The surface this antibody Fv covers on endoribonuclease YbeY from Alkaliphilus oremlandii is a set of strands bordered by a helix and loops. It offers an exposed strand edge, several acidic side chains and a patch of nonpolar and aromatic ones. Nothing here has been tested at the bench: the structures and all changes in binding are model predictions.

The target sequence is: MELLIDNRQDRYEITDALIELINKAVEACLIYEGWEIDYEVSLSFVDNQEIQALNHTYRGKDYATDVLSFPLIEENQGLDLEEKLLGDIVISVEKAAEQAKEYNHSFEREMGFLVVHSMFHLMGYDHDHDEATADMRKREEAVLTAINLLR

The starting design is: VH: EVQLVESGGGLVQPGGSLRLSCAASGFTLSSYSMHWVRQAPGKGLEWVASINSGEGSISYADSVKGRFTISADTSKNTAYLQMNSLRAEDTAVYYCARDLRRIIVPELPAVRARYWGQGTLVTVSS VL: DIQMTQSPSSLSASVGDRVTITCRASQSSNSDLAWYQQKPGKAPKLLIYSASILRSGVPSRFSGSRSGTDFTLTISSLQPEDFATYYCQQSEFGVPTATFGQGTKVEIK

Co-folded model of the target and the binder:
């Protein structure tokens, strides 16, 4: 499993401990779904300004969101699946810190949640209706429990 | 098993032309940015050109702009560097490289040459 | 264009020494910074990207850091295989352009 990390911001320190936690979270998502653990995932840490621009360009929404996911596997775009590329995850560290405070979680817990949430999106799950949302939340909680990232 | 094999180097007179090839295997060329980086004898590295072979974003160093053309043939999984109006200063080992990152969102990549070929020597001399 | 000034141009060190190499960008920008190692007759090898992120398989004695426009590569305890030339390289996100520093040759003392 290869996690490609870009730190494109200087508002929050991205510690080695956080990177290790995120690696565990990515692996746990793959294991939970019975997938091979030899996939590659890209993760970019950005500020609110950058994610707002991406959200505007790719979603038509002109505000900062917490995370954007850009799956490759769902599209099956003629890429050979032995390359095992899942897609891109973009996280606003500012929104993550905001949400950690709002939800009374540590920053690390919120970052772990956003990674798990995004991983299931890259793996083809959706939350566009109530049943899909409940199913995705169940998977998220199961993985967070398995990596000991509860409250 | 990512492999990159450059070919097409050799001796050429000033004002001449050469085309370098970079045959790729172990990955799909259209999925990554490809880079050409050169190194004159006894000198440091110089970035020359890059191409996003999927959707055609191309950049050149000022030193080669207007003279060199980067391209890709996805059916042959091969990148190219067409070098025209060659000068003595273009004498170098030319490396092709594959970027670190799969291109999905064009705003996210930067130049990070993860995989390199062995290089091919271009000598521009009278 | 951003210029990268790399220093020193060469240094001599012994096995076990702590080695520090610096690159300075001519201006502050939201750009990527990578470090490469090159041995004679070989292609360069990517060590570090995003200023401080080690490539998978790179020994933990290598580290990178940033302070403003100053970037530092540190080898905490130099090993025989670390005698090489090191290059920093800046690039801008979204527009694939790049600039290398002039290199630092690390030689055995």
């Amino acid at each position: 499993m290869e996690l490609l990390i870009d730190n494109r911001q200087d508002r929050y320190e991205i510690t080695d401990a956080l990177i290790e936690l995120i690696n565990k979270a990515v692996e746990a998502c793959l294991i939970y779904e019975g997938w091979e653990i030899d996939y590659e995932v890209s993760l970019s840490f950005v500020d609110n300004q950058e994610i707002q621009a991406l959200n505007h360009t790719y979603r038509g929404k002109d505000y900062a969101t917490d995370v954007l996911s850009f799956p490759l596997i769902e599209e099956n775009q003629g890429l050979d699946l032995e390359e095992k590329l899942l897609g891109d995850i973009v996280i606003s560290v500012e929104k993550a810190a905001e949400q950690a405070k709002e939800y009374n979680h540590s920053f690390e817990r919120e970052m772990g949640f956003l990674v798990v949430h995004s991983m299931f999106h890259l793996m083809g799950y959706d939350h566009d209706h109530d049943e899909a949302t409940a199913d995705m939340r169940k998977r998220e909680e199961a993985v967070l429990t398995a990596i000991n990232l509860l409250r | 098993e990512v492999q990159l094999v450059e070919s097409g180097g050799g001796l050429v007179q000033p004002g001449g032309s050469l085309r370098l090839s970079c045959a790729a295997s172990g990955f799909t060329l259209s999925s990554y940015s490809m880079h050409w980086v050169r190194q004159a004898p006894g000198k440091g590295l110089e970035w020359v050109a890059s191409i996003n072979s999927g959707e055609g974003s191309i950049s050149y160093a000022d030193s080669v702009k207007g003279r060199f053309t980067i391209s890709a043939d996805t059916s042959k999984n091969t990148a190219y560097l067409q070098m025209n109006s060659l000068r003595a200063e273009d004498t170098a080992v030319y490396y092709c490289a594959r970027d670190l990152r799969r291109i999905i969102v064009p705003e996210l990549p930067a130049v990070r040459a993860r995989y390199w070929g062995q290089g091919t020597l271009v000598t521009v001399s009278s | 264009d951003i210029q990268m000034t790399q220093s020193p141009s060469s240094l001599s060190a012994s096995v076990g020494d702590r080695v520090t190499i610096t690159c300075r960008a001519s201006q502050s920008s939201n750009s990527d910074l990578a470090w490469y190692q090159q041995k004679p007759g070989k292609a360069p090898k990517l060590l570090i990207y995003s200023a401080s992120i080690l490539r998978s398989g790179v020994p933990s004695r290598f580290s990178g850091s940033r302070s403003g426009t100053d970037f530092t590569l540190t080898i905490s305890s130099l090993q025989p295989e670390d005698f090489a030339t090191y290059y920093c390289q800046q690039s801008e996100f979204g527009v694939p352009t790049a600039t290398f520093g002039q290199g630092t040759k690390v030689e055995i003392k």

Residues are numbered sequentially along each chain, with no antibody numbering scheme. The heavy-chain CDR-H3 loop lies across the target's strands, while the light chain meets the edge near the target's N terminus. Each variant is built on, and compared with, the template, meaning the best design so far.

The first variant changes light-chain Ser31 to Asn and Asp32 to Gln. Ser31 has no steady contact, and Asp32 sits close to the like charge of target Asp6. Computed binding goes down sharply, and the model finds no reliable way to dock the variant. Removing a repulsion looks attractive, but Asp32 may also help organize the antibody's own loops; the two changes cannot be separated here.

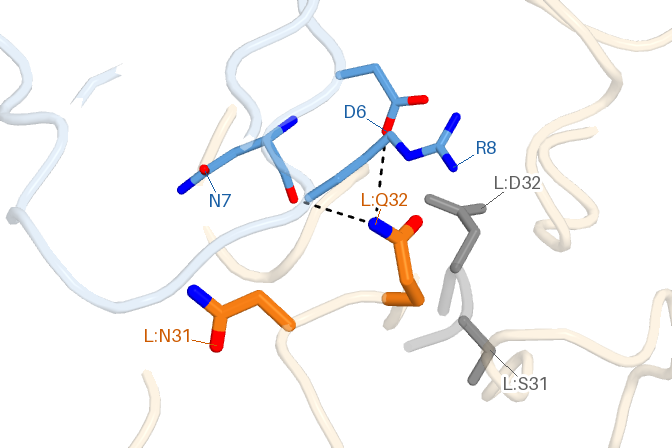
Light-chain Ser31 to Asn and Asp32 to Gln are shown near target Asp6, Asn7 and Arg8, with old side chains gray, new ones orange and target residues blue. Dashes in these pictures mark polar contacts in a single prediction; the text counts only contacts that most of the models share.

Next come heavy-chain Ser31 to Arg and Tyr32 to Phe in CDR-H1, with Pro106 to Arg in CDR-H3. The first two residues only graze target Glu83, and Pro106 brushes target Tyr58. The result is a steep fall in computed binding, again without a trustworthy pose. Such light contacts explain little, though losing the proline could loosen the long loop.

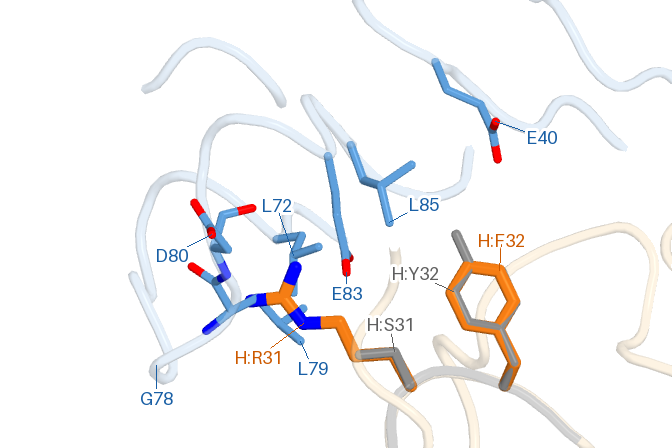
Heavy-chain Ser31 to Arg and Tyr32 to Phe are shown near target Asp80, Glu83 and Leu85, with the variant laid onto the earlier pose.

The third variant changes heavy-chain Glu107 to Pro, Ala113 to Leu and Arg114 to Ala. Glu107 packs against target Leu54 and Tyr58, hydrogen-bonds to Tyr58, and reaches target Arg8 through a backbone hydrogen bond. Ala113 has no steady contact, while Arg114 pairs with target Glu40. Computed binding goes down. Pro107 only skims target Arg8 and Glu50, neither Leu113 nor Ala114 engages the target, and heavy-chain Leu108 leaves target Asp88 and Val90. Lost polar bonds and lost packing probably both contribute.

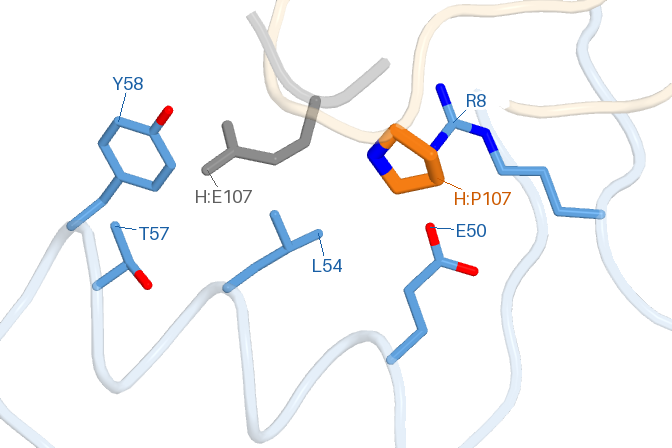
Heavy-chain Glu107 to Pro is shown with target Arg8, Glu50, Leu54 and Tyr58.

Heavy-chain Arg112 to Tyr is then paired with light-chain Gly94 to Asn. Arg112 forms a salt bridge with target Asp6, and Gly94 has no lasting contact. Here computed binding goes up, and both changes enter the template. Neither new residue touches the target steadily, but the pose shifts. Heavy-chain Val2 and Gly26 reach target Glu83 and Glu82, respectively, and heavy-chain Arg101 gives up target Ser42, Ser44 and Asp88 while gaining a hydrogen bond to the backbone of target Ile5. The benefit seems indirect, perhaps a matter of loop shape, and cannot be assigned to either change.

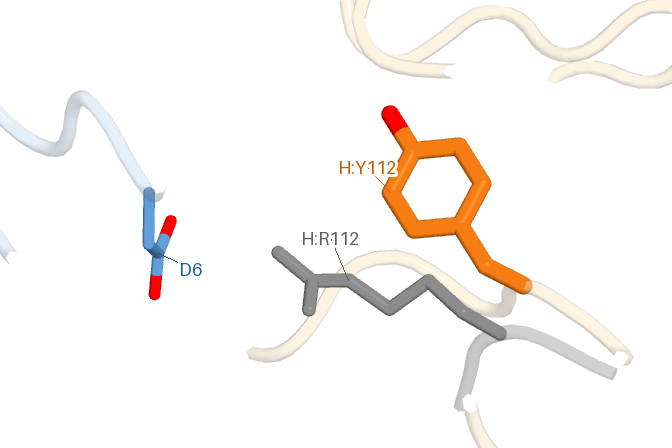
Heavy-chain Arg112 to Tyr is shown with target Asp6.

On this template, heavy-chain Leu100 to Ile comes with light-chain Tyr49 to Leu. Leu100 rests on target Leu4, and Tyr49, a framework residue, hydrogen-bonds to the backbone of target Leu3 and Ile5. Computed binding goes far down, and no convincing complex emerges. A leucine side chain cannot hydrogen-bond to the strand edge, which is a likely cost, although the different branching of Ile100 may hurt too.

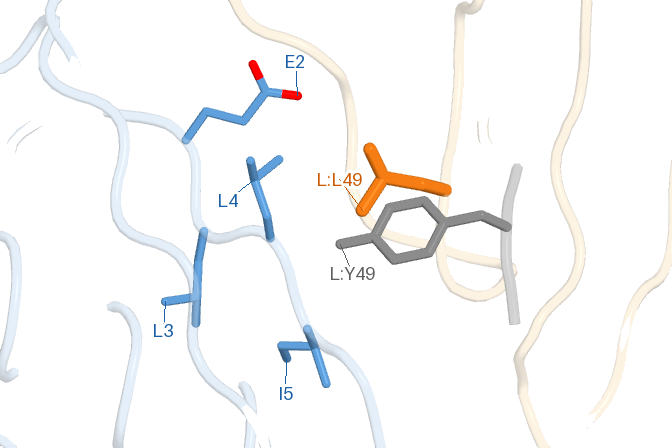
Light-chain Tyr49 to Leu is shown beside target Leu3, Leu4 and Ile5.

The sixth variant changes heavy-chain Arg101 to Asn, Arg102 to Lys and Arg114 to His. Arg101 bonds to target Asp6 and the Ile5 backbone. Arg102 lies on target Leu72 and pairs with Asp88, while Arg114 forms salt bridges with target Glu2, Glu40 and Glu83. Computed binding goes down heavily, leaving the pose uncertain. Asparagine is neutral, histidine is mostly so, and lysine lacks arginine's broad hydrogen-bonding head, so together they probably suit this acidic surface poorly.

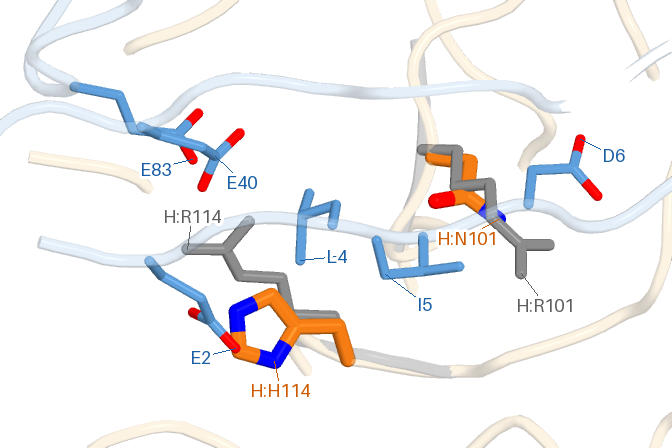
Heavy-chain Arg101 to Asn and Arg114 to His are shown near target Glu2, Asp6, Glu40 and Glu83, with the variant laid onto the earlier pose.

Another variant combines heavy-chain Ala110 to Thr with light-chain Asn30 to Lys and Ser31 to Asn. None of the old residues holds a steady target contact. Computed binding goes up, and all three changes are carried forward. Lys30 packs against target Asp10, Asn31 packs on target Asn7 and hydrogen-bonds to its backbone, and Thr110 lightly touches target Asp6. The pose moves again: heavy-chain Arg101 regains target Ser42 and Ser44, while the contacts gained by heavy-chain Val2 and Gly26 disappear. Bringing CDR-L1 onto the target plausibly explains the gain. Asn31 also appeared in the first variant, so suspicion there now leans toward Gln32, though the templates differ.

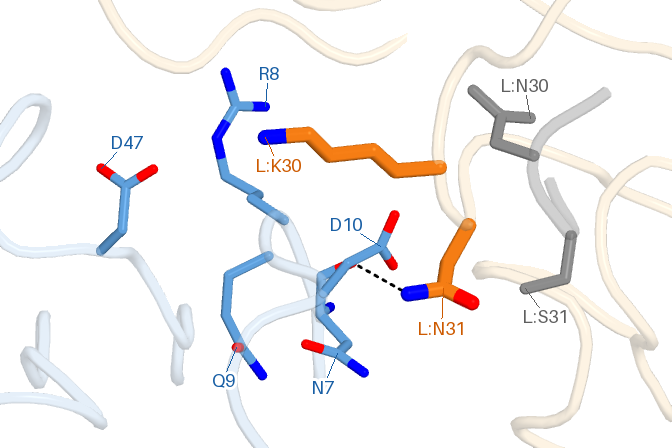
Light-chain Asn30 to Lys and Ser31 to Asn are shown with target Asn7, Gln9 and Asp10.

The eighth variant changes heavy-chain Arg98 to Met, Ile104 to Lys and Leu108 to Ile. Arg98 just reaches target Glu83. Ile104 nestles against target Phe70, Leu72, Gly87 and Asp88, and Leu108 against target Arg8, Glu50, Leu54 and Val90. A large drop in computed binding follows. In a shifted pose, Lys104 hydrogen-bonds to target Ser42 and Ser44, which heavy-chain Arg101 loses. Ile108 touches only target Asp6, and Met98 finds no partner. The new polar bonds apparently cannot repay the loss of nonpolar packing.

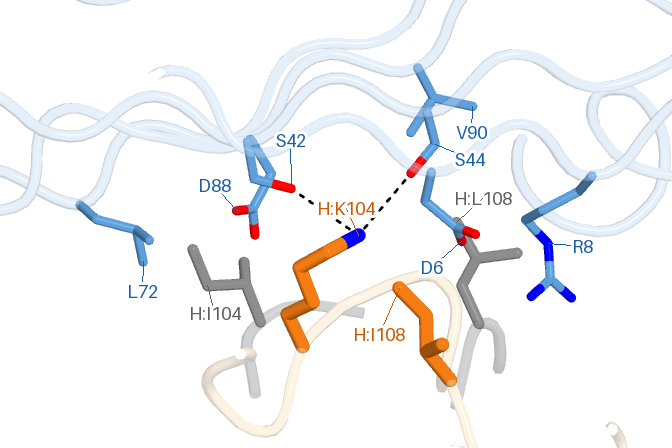
Heavy-chain Ile104 to Lys and Leu108 to Ile are shown with target Asp6, Ser42, Ser44, Leu72 and Asp88.

Heavy-chain Glu107 to Pro is now combined with Leu108 to Phe. In the template, Glu107 lies against target Leu54 and Tyr58 and hydrogen-bonds to the latter, while Leu108 sits between target Arg8, Glu50, Leu54 and Val90. Computed binding goes down. Pro107 makes only glancing contact with Tyr58, Phe108 packs on target Arg8, Ser44 and Leu54, and heavy-chain Ile104 comes away from target Phe70 and Leu72. Both variants containing Pro107 lose the hydrogen bond to Tyr58, but the larger ring next door may share the blame.

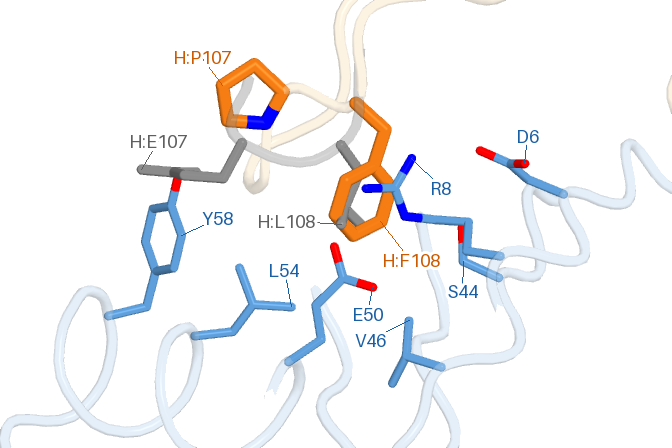
Heavy-chain Glu107 to Pro and Leu108 to Phe are shown with target Arg8, Ser44, Leu54 and Tyr58.

The tenth variant leaves Glu107 alone and pairs heavy-chain Leu108 to Phe, at that same site, with light-chain Ser28 to Asn, where the serine has no steady contact. Once more, computed binding goes down. Phe108 reaches target Arg8, Ser44, Leu54 and Val90, and Asn28 grazes target Asp10. Heavy-chain Ile104 again loses target Phe70 and Leu72, along with Gly87. Since this happens in both Phe108 variants, the ring probably fits by pushing another part of the loop out of place.

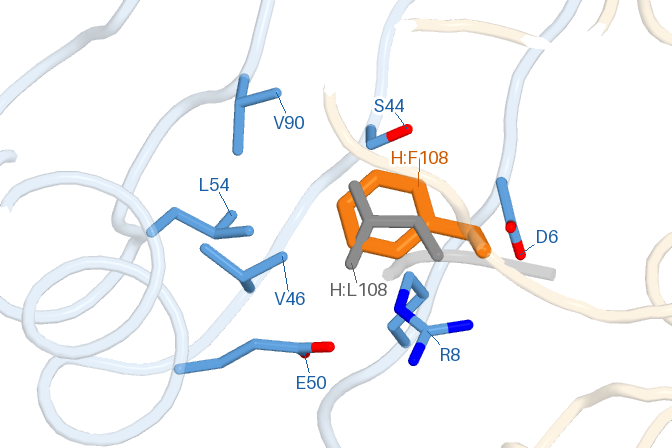
Heavy-chain Leu108 to Phe is shown with target Arg8, Ser44, Leu54 and Val90.

Next, heavy-chain Ile104 to Phe accompanies Arg114 to Glu. Ile104 occupies the patch around target Phe70 and Leu72, and Arg114 now pairs with target Glu2. Computed binding goes down by a wide margin. Phe104 keeps target Leu72, Gly87 and Asp88 but misses Phe70, and Glu114 has no steady contact. Light-chain Tyr49, Ser56 and Phe93 also lose packing. Placing a negative charge near target glutamates is a likely penalty, and the bulkier ring may add to it.

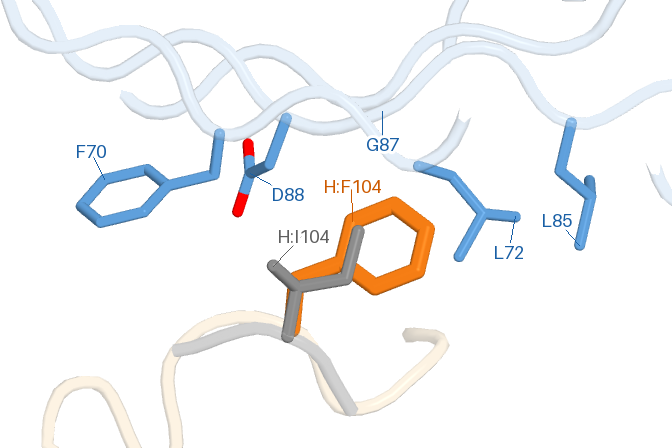
Heavy-chain Ile104 to Phe is shown with target Phe70, Leu72, Gly87 and Asp88.

Heavy-chain Ile104 to Val alters the same site, together with light-chain Ile53 to Gln in CDR-L2, where the isoleucine rests on target Ile5. Computed binding stays about level, and the template is kept. Val104 still meets target Phe70, Leu72 and Asp88, and Gln53 still packs on Ile5, although light-chain Tyr49 loses its hydrogen bond there. A smaller branched side chain seems enough to preserve the main packing at position 104.

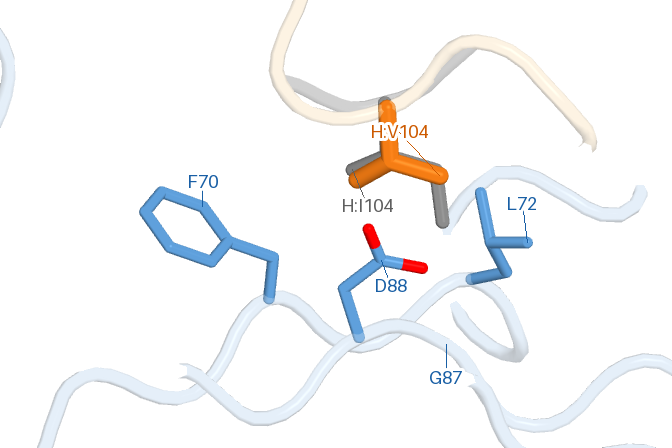
Heavy-chain Ile104 to Val is shown with target Phe70, Leu72, Gly87 and Asp88.

The thirteenth variant changes light-chain Asn31 to Ser and Glu92 to Leu. Asn31 packs on target Asn7 and bonds to its backbone, whereas Glu92 has no steady contact. Computed binding goes down steeply. Neither replacement engages the target, light-chain Arg66 loses its salt bridge to target Asp10, and light-chain Tyr49 slips off target Leu4. Serine is probably too short to do the asparagine's job, which supports a role for Asn31 in the earlier gain, though Leu92 could also be disruptive.

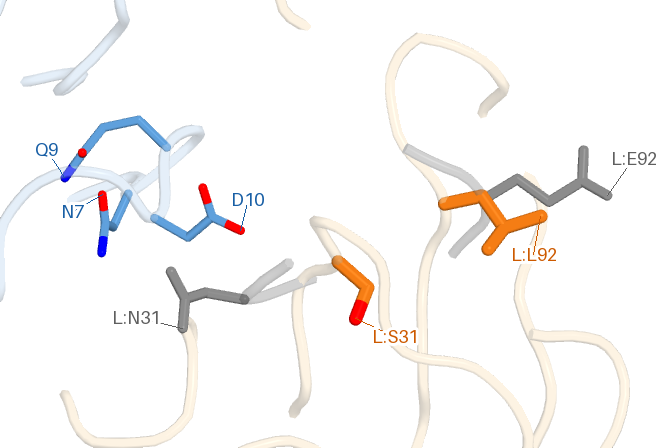
Light-chain Asn31 to Ser and Glu92 to Leu are shown with target Asn7, Gln9 and Asp10.

Heavy-chain Arg102 to Leu is then tried with light-chain Phe93 to Tyr. Arg102 lies along target Leu72 and Leu85, and Phe93 packs on target Arg8. For this pair, computed binding goes down. Tyr93 keeps Arg8 and adds a hydrogen bond to target Glu50, but Leu102 reaches only Leu85, and other CDR-H3 contacts with target Ser42, Leu54 and Val90 fall away. Arginine's length may matter here as well as its charge, since its stem provides a packing surface.

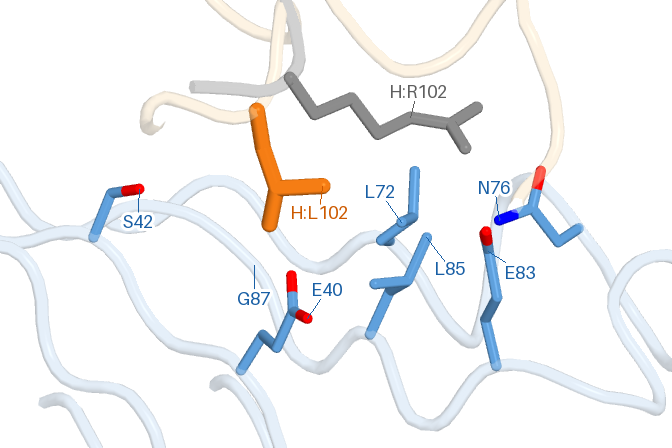
Heavy-chain Arg102 to Leu is shown with target Leu72, Glu83 and Leu85.

A further variant joins heavy-chain Leu108 to Val with light-chain Lys30 to Asn and Phe93 to Trp. Leu108 fills the site between target Arg8 and Val90, Lys30 touches target Asp10, and Phe93 lies on target Arg8. Computed binding goes down sharply. Trp93 stays on Arg8, but Val108 and Asn30 have no steady contacts. The pose shifts, with heavy-chain Ile104 leaving target Leu72 and heavy-chain Val105 leaving target Phe70. Valine may be too short for its site, although the light-chain changes could also drive the movement.

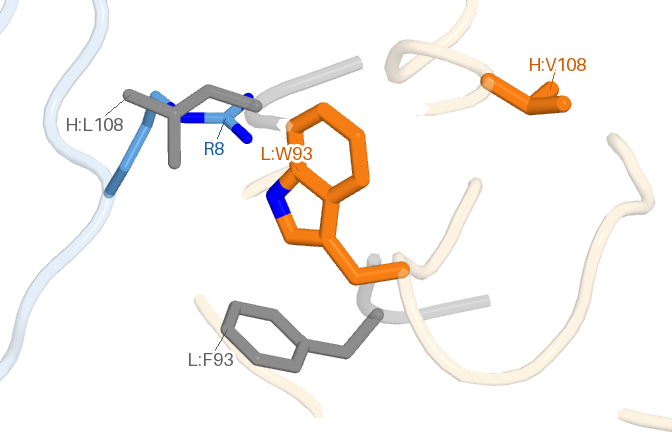
Heavy-chain Leu108 to Val and light-chain Phe93 to Trp are shown with target Arg8, with the old binder laid onto the new pose.

The best design overall is the seventh variant, with a confidently predicted interface and computed binding far above the start. It carries heavy-chain Ala110 to Thr and Arg112 to Tyr, and light-chain Asn30 to Lys, Ser31 to Asn and Gly94 to Asn. In this complex, Asn94 hydrogen-bonds to target Arg8.

Its sequence is: VH: EVQLVESGGGLVQPGGSLRLSCAASGFTLSSYSMHWVRQAPGKGLEWVASINSGEGSISYADSVKGRFTISADTSKNTAYLQMNSLRAEDTAVYYCARDLRRIIVPELPTVYARYWGQGTLVTVSS VL: DIQMTQSPSSLSASVGDRVTITCRASQSSKNDLAWYQQKPGKAPKLLIYSASILRSGVPSRFSGSRSGTDFTLTISSLQPEDFATYYCQQSEFNVPTATFGQGTKVEIK

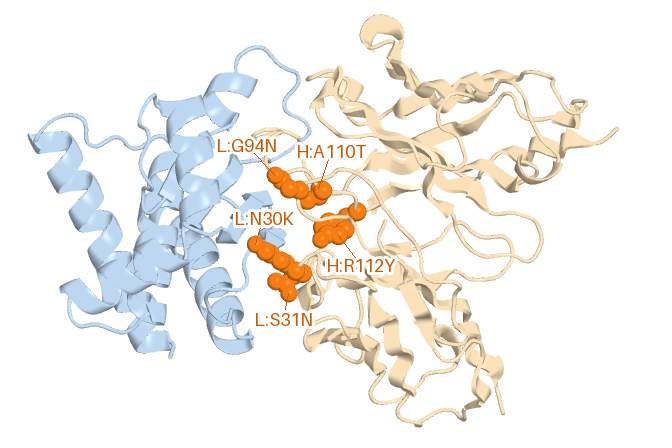
The whole final complex is shown with the target pale blue, the binder pale orange and the side chains that differ from the start as orange spheres.

For this target, the predictions favor a CDR-H3 that combines aliphatic packing with well-placed arginines. Heavy-chain position 104 suits isoleucine or valine against target Phe70 and Leu72, and position 108 suits leucine against target Leu54 and Val90. Heavy-chain Leu100 covers target Leu4, and Glu107 bonds to target Tyr58. Heavy-chain Arg101 and Arg114 answer target Asp6 and Glu2, while Arg102 spans target Leu72 and Leu85; the arginine at 112 is dispensable. On the light chain, they favor Tyr49 and Asn31 bonding to the target backbone at Ile5 and Asn7, Lys30 beside target Asp10, and Phe93 on target Arg8.

The predictions argue against lysine or phenylalanine at heavy-chain 104, phenylalanine, isoleucine or valine at 108, proline at 107, and loss of the positive charge at 101 or 114. They also caution against replacing heavy-chain Pro106 or light-chain Asp32 just because their contacts look sparse or unfavorable. Because every variant combines changes, these preferences remain inferences, firmest where the same pattern recurs.